The target is a PilZ domain-containing protein from Paracoccaceae.

Target sequence: MPQMPNEEETRVPLRKSCTLHYPGGILAAETFNISQKGVGIELPSGSQWLNPAAIQSVSIREIGVFDVSVRWKRGTRVGLSFRSQAPAQQTLDSYL

Starting minibinder sequence: MSEEERREKRKSQLRITAFILAHRMKKILEKAKKNGGKGMSKSDRRRFKKLRRRAKEVRKELEQ

All structures and outcomes described here are computed, not measured, and real binding may differ.

The first variant is Arg10Asn/Leu14Ile/Arg15Leu, and the predicted call is worse than the starting design. No reliable binding mode emerges. Binder residues 10 and 14 have no stable contacts to lose, whereas Arg15, also on the first helix, lies against target Ile63 and hydrogen-bonds to its backbone. A leucine side chain cannot make that bond, a plausible but unisolated cause.

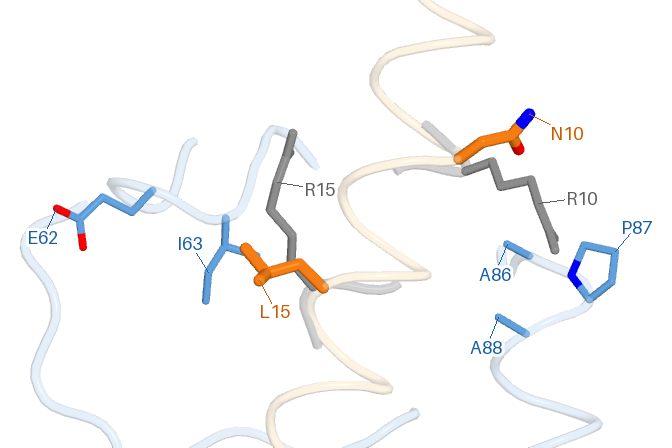
Arg15Leu and Arg10Asn overlaid on the earlier pose, with old side chains gray, new ones orange and target residues, including Glu62, Ile63 and Ala86, blue. In every panel, a dashed line is a polar contact in that particular model; a bond that most other predictions lack is treated as absent in the text.

In the Ser12Ile/Thr17Tyr variant, predicted recognition is poorer than in the incumbent, the best design so far. Ser12 touches target Phe66 and hydrogen-bonds to the Ile63 backbone, while Thr17 has no steady partner. Both replacements are bulkier, so crowding may explain why the variant cannot be placed with confidence.

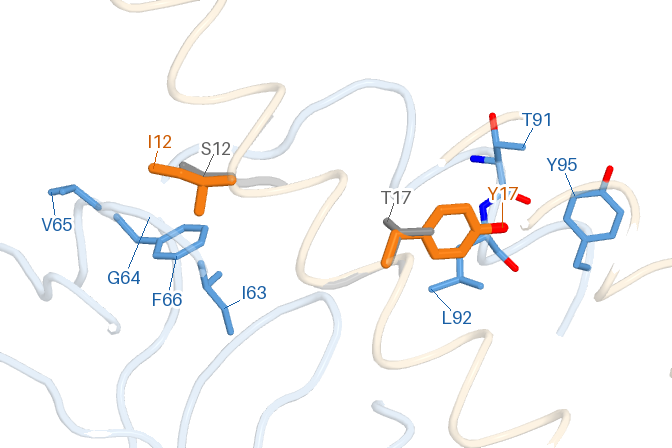
Ser12Ile/Thr17Tyr overlaid on the earlier pose, near target Ile63, Phe66 and Tyr95.

For Ile20Val, the computed verdict is detrimental. Ile20 rests on target Val12, Ser35 and Gln36, and removing one carbon leaves the binding mode uncertain. In this sequence background, the longer side chain appears to supply useful packing.

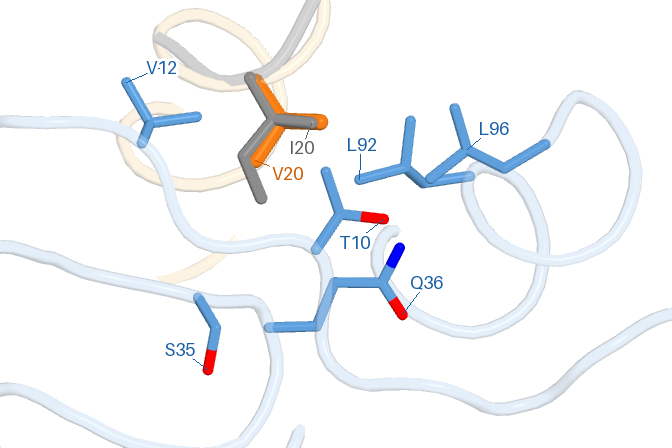
Ile20Val overlaid on the earlier pose, near target Val12, Ser35 and Gln36.

If Lys9Ser/Ile20Val/Glu57Val is adopted, the incumbent is expected to remain the better binder. Besides shortening residue 20, this variant removes the lysine that forms a salt bridge with target Asp67. Glu57, on the binder's second helix, has no lasting contact. The complex is again ill defined, and the separate effects cannot be untangled.

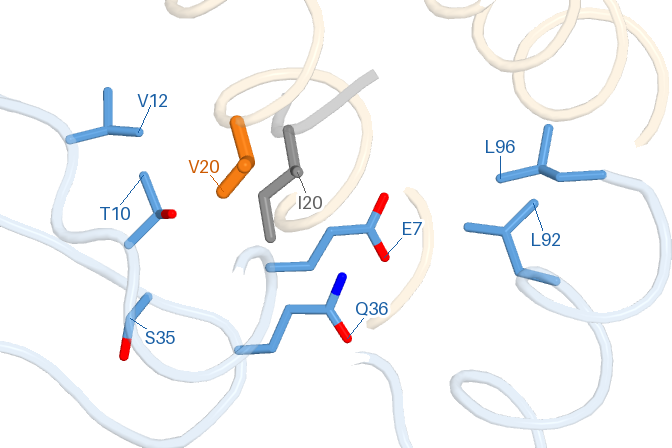
Ile20Val with target Thr10, Val12, Ser35 and Gln36.

The Ser12Phe/Gln13Lys/Glu57Leu case comes down to this: it is predicted to bind worse. Gln13 only grazes the target and Glu57 is not engaged, so suspicion falls on position 12, where a large ring may not fit beside target Ile63 and Phe66. No dependable structure is available to confirm this, and the starting design stays the incumbent.

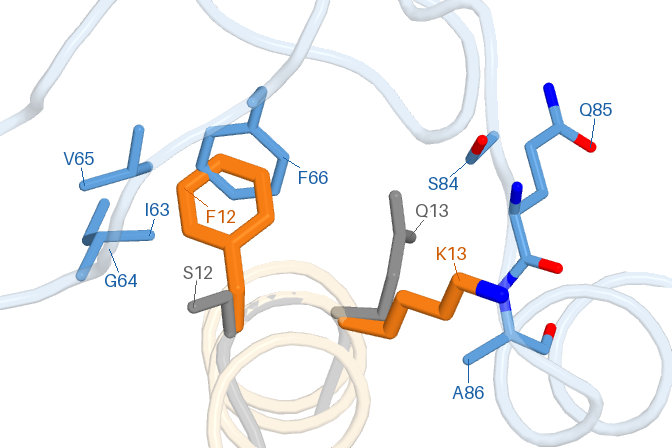
Ser12Phe and Gln13Lys overlaid on the earlier pose, near target Ile63, Phe66 and Ser84.

On Lys9Arg/Gln13Arg, the predicted call is better, and both mutations are carried forward. Residue 9 trades its salt bridge with target Asp67 for glancing contact with Asp67 and Gln85. Residue 13 still skims target Gln36 and Phe66, and now brushes Phe82 in place of Ser84 and Gln89. Arginine offers reach and several hydrogen-bond donors, but these faint contacts do not explain the gain.

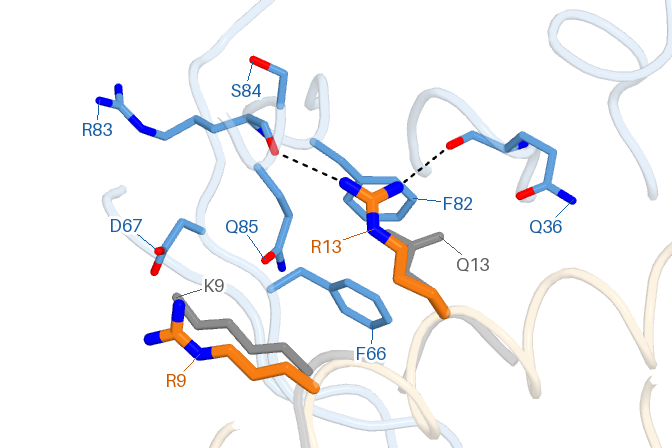
Lys9Arg/Gln13Arg with target Gln36, Phe66, Asp67 and Phe82.

In the Ile16Val variant, modelled recognition is greatly improved, making it the new incumbent. Ile16 meets target Ile34, Gln36, Phe66 and Phe82, of which valine keeps only Ile34 and Phe66. Elsewhere, binder Arg9 settles against target Val65 and Asp67, and binder Ser12 gains target Gly64 while giving up its hydrogen bond to Ile63. Binder His23 loses touch with target Pro13. Valine preserves the branched, nonpolar character of isoleucine in less space, which may let the helix seat more comfortably on this largely hydrophobic patch.

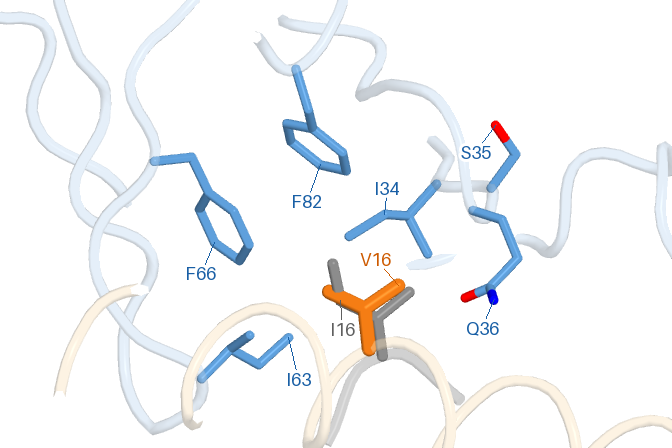
Ile16Val with target Ile34, Gln36, Phe66 and Phe82.

Phe19Asn/Ile20Glu is computed to be severely detrimental. In the incumbent, Phe19 covers target Val12, Leu14 and Ile34, with binder Ile20 alongside on target Val12, Ser35 and Gln36. The variant finds no convincing placement, probably because an amide and a carboxylate are costly to strip of water against such a nonpolar surface.

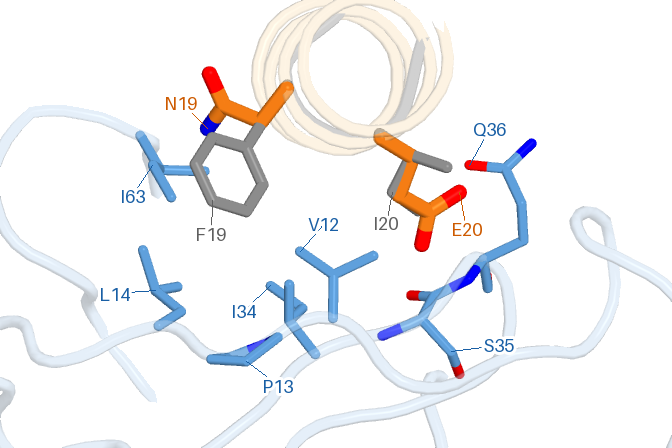
Phe19Asn/Ile20Glu overlaid on the earlier pose, near target Val12, Leu14, Ile34 and Gln36.

If His23Tyr/Arg47Met goes ahead, the incumbent is predicted merely to be matched, so the pair is not kept. Tyrosine retains the histidine's contact with target Val12 and extends to Pro13. Binder residue 47, on the second helix, makes no persistent contact in either form.

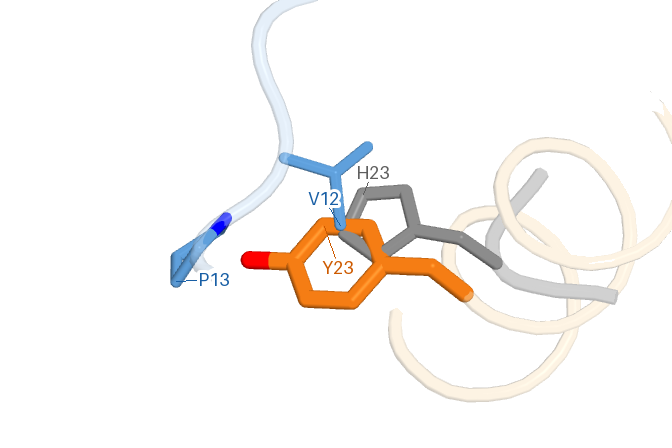
His23Tyr, from the double mutant, with target Val12 and Pro13.

With His23Tyr alone, the upshot is about the same predicted binding as the incumbent, which stays. The larger ring again reaches target Pro13 as well as Val12, suggesting that extra coverage here is worth little.

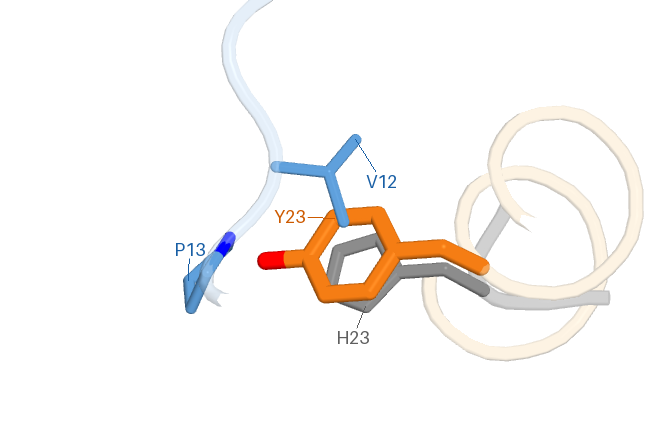
His23Tyr with target Val12 and Pro13.

For Phe19Ser, the computed call is worse. Serine gives up the ring's contacts with target Val12, Leu14 and Ile34 and only grazes Ile63. Binder His23 picks up target Pro13, but the binder's Arg9 and Arg13 lose packing along target Val65, Phe66 and Asp67. This single mutation suggests that a hydrophobic residue at 19 steadies contacts well along the helix.

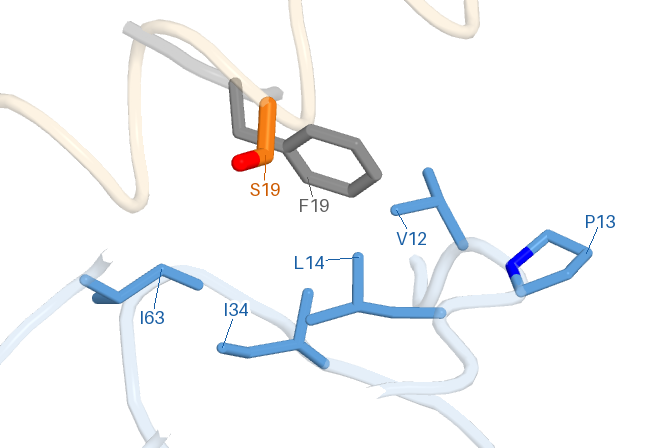
Phe19Ser with target Val12, Leu14, Ile34 and Ile63.

In the Glu8Asp/Arg9Ile/Ile20Val variant, predicted recognition is far poorer than in the incumbent. Residue 8 loses a marginal contact with target Gly64. Residue 9 forfeits both its packing and its salt bridge to target Asp67, and residue 20 scarcely reaches target Val12 and Gln36. The binder shifts, and its Thr17 no longer hydrogen-bonds to target Gln36. Losing the charge pair is a likely contributor, though it is not tested alone.

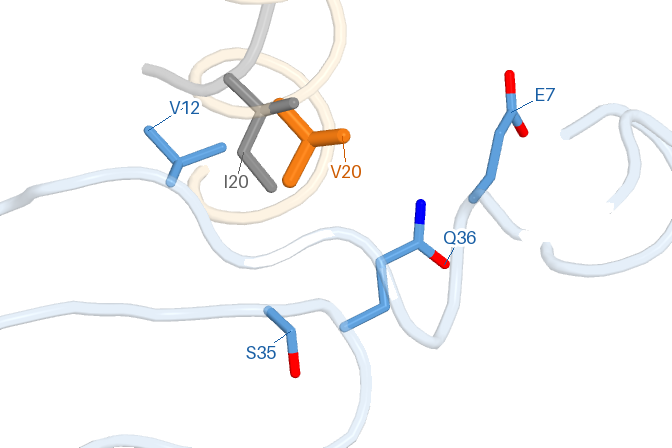
Ile20Val with target Glu7, Val12, Ser35 and Gln36.

The predicted verdict on Ser12Ala/Phe19Ile/Ile20Val is beneficial, and this variant becomes the incumbent. Ala12 still fits against target Gly64 and Phe66, without the serine's hydrogen bond to the Val65 backbone. Ile19 keeps target Val12 and exchanges Leu14 and Ile34 for Ile63. Val20 keeps target Gln36 and exchanges Val12 and Ser35 for Thr10. No single mutation can take the credit. Since Ile20Val is unfavorable in the starting design, its effect seems to depend on its neighbors, and the smaller side chains may fit best as a set.

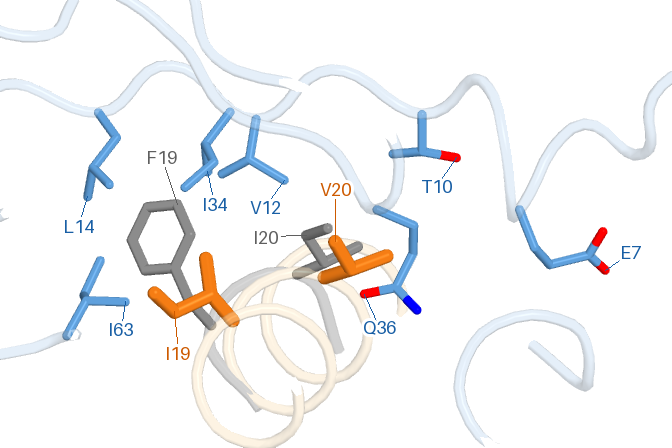
Ile20Val and Phe19Ile with target Thr10, Val12, Gln36 and Ile63.

If Leu62Ile is introduced, the variant is expected to equal the incumbent, and it is not retained. Neither isomer holds onto the target from this position near the end of the second helix.

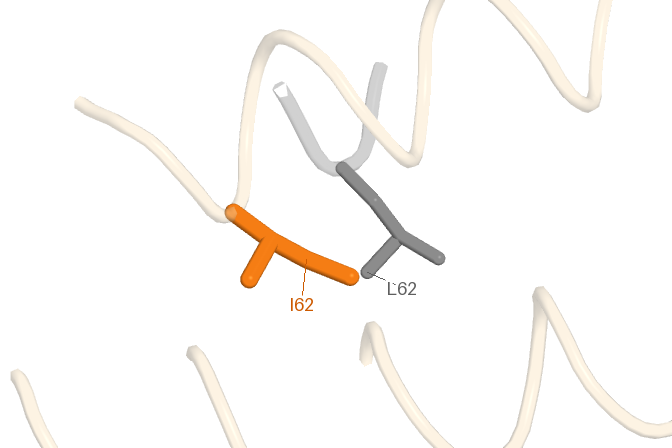
Leu62Ile, with no target residue near enough to draw.

Put simply, Gly39Arg is predicted to bind about as well as the incumbent, which stands. This binder loop position has no stable contact before or after, so the added charge apparently finds no partner.

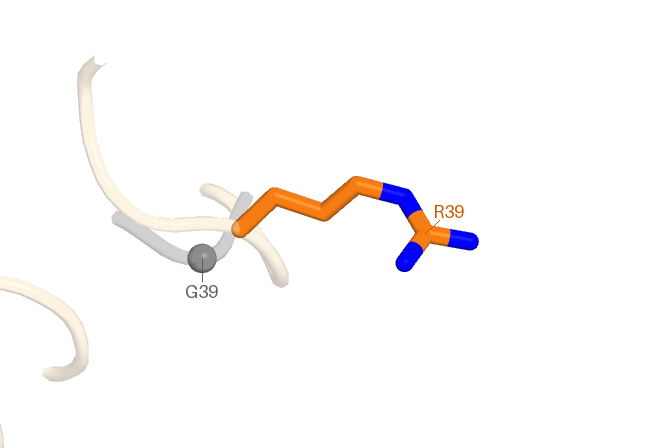
Gly39Arg, with the old binder overlaid on the new pose and no target residue in range.

On Arg13Leu/Arg15Val/Val20Ala, the predicted call is far worse. In the incumbent, Arg13 lies on target Phe66 and hydrogen-bonds to the Arg83 backbone, while Arg15 both contacts target Ile63 and bonds to its backbone. Aliphatic side chains can supply neither bond, and alanine at 20 offers less surface to target Thr10 and Gln36. These losses together may account for the absence of a credible binding mode.

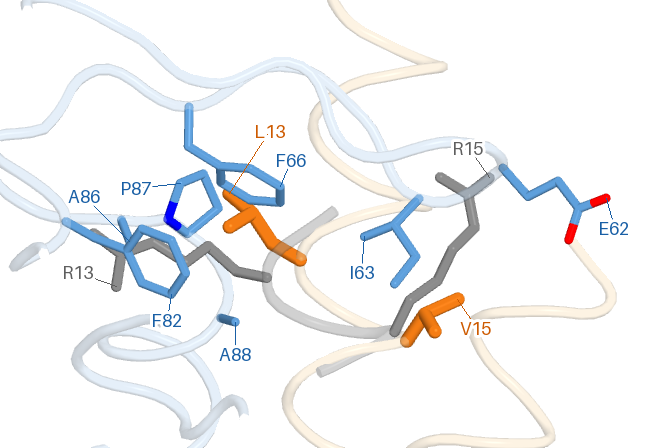
Arg13Leu and Arg15Val with target Glu62, Ile63, Phe66 and Phe82.

In the Glu5Leu variant, computed recognition is about equal to the incumbent's, and glutamate stays. Although position 5 belongs to the binding helix, neither side chain makes sustained contact with the target.

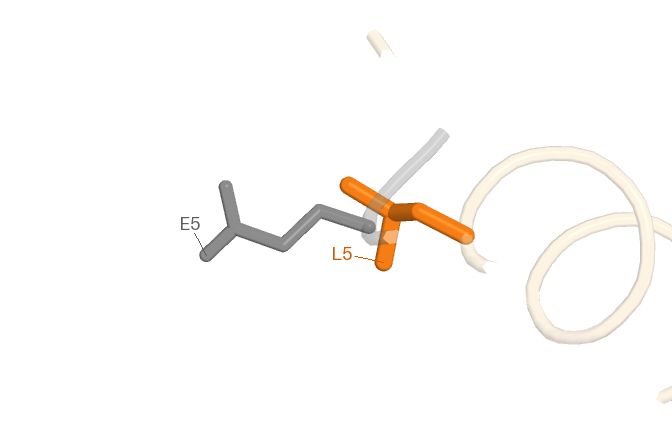
Glu5Leu, with no target residue close enough to show.

Arg54Glu/Glu61Asn is predicted to be inconsequential and is set aside. Reversing the charge at 54 removes only a faint contact with target Leu92, and binder residue 61 is unengaged either way. This part of the second helix seems to contribute little.

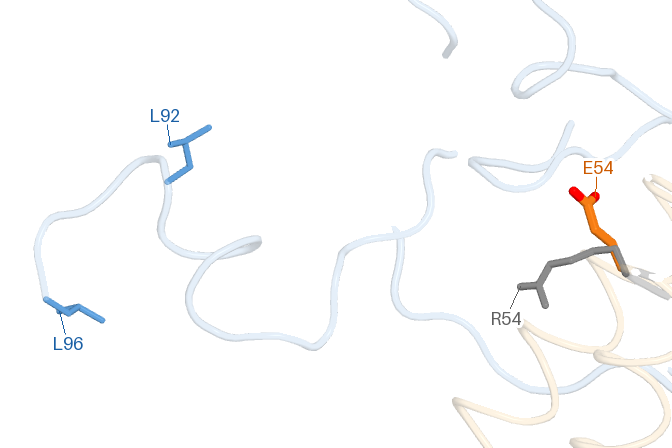
Arg54Glu with target Leu92 and Leu96.

If Arg10Asp/Val20Lys/Arg54Tyr goes ahead, the incumbent is expected to be much the better binder. New contacts do form: Tyr54 lies against target Leu92, Tyr95 and Leu96 and hydrogen-bonds to the Leu92 backbone, while Asp10 brushes target Ala86. Lys20 keeps target Gln36 and swaps Thr10 for a bond to the Glu7 backbone, but binder Ile19 loses target Val12. A long, charged residue at 20 may disturb the neighboring hydrophobic contact, although the other mutations could share the blame.

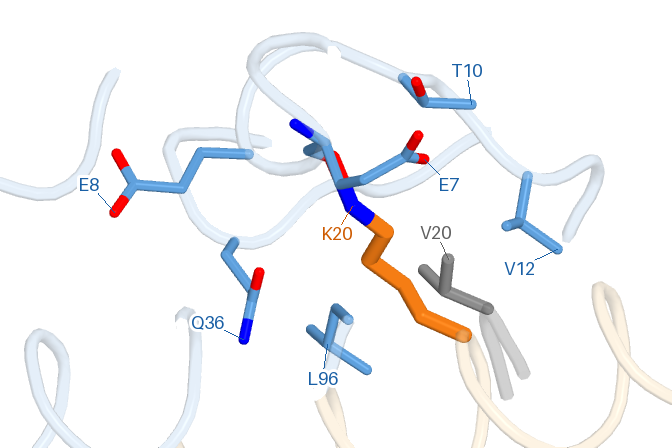
Val20Lys with target Glu7, Thr10, Val12 and Gln36.

The best design overall carries Lys9Arg/Ser12Ala/Gln13Arg/Ile16Val/Phe19Ile/Ile20Val. It is predicted to bind far better than the starting design, through a confidently modelled interface.

Final sequence: MSEEERRERRKARLRVTAIVLAHRMKKILEKAKKNGGKGMSKSDRRRFKKLRRRAKEVRKELEQ

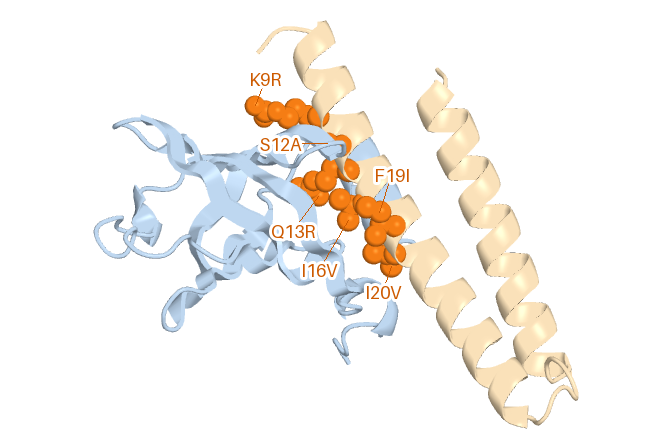
The final complex, with the target pale blue, the binder pale orange and the side chains that differ from the start as orange spheres.

The predictions favor a first helix that presents compact nonpolar side chains to the target's strands. Binder Ala12 sits on target Gly64 and Phe66, Val16 on Ile34 and Phe66, Ile19 on Val12 and Ile63, and Val20 on Thr10 and Gln36. Valine at 16 is the only gain traced to a single mutation, and the other three are favored as a group.

Polar partners surround this core, chiefly arginines. Binder Arg9 and Arg24 form salt bridges with target Asp67 and Glu7, respectively, and binder Arg13 and Arg15 bond to the target backbone at Arg83 and Ile63. Binder Thr17 bonds to target Gln36, while the binder's Leu21 and His23 add packing on target Leu96 and Val12.

The predictions disfavor a small polar residue at 19 and, on the evidence of combined mutations, bulk at 12, charge at 20 and aliphatic replacements for the arginines at 9, 13 and 15. The changes confined to the loop or second helix make little difference. What this target appears to reward is the fit of the first helix, more than the accumulation of contacts.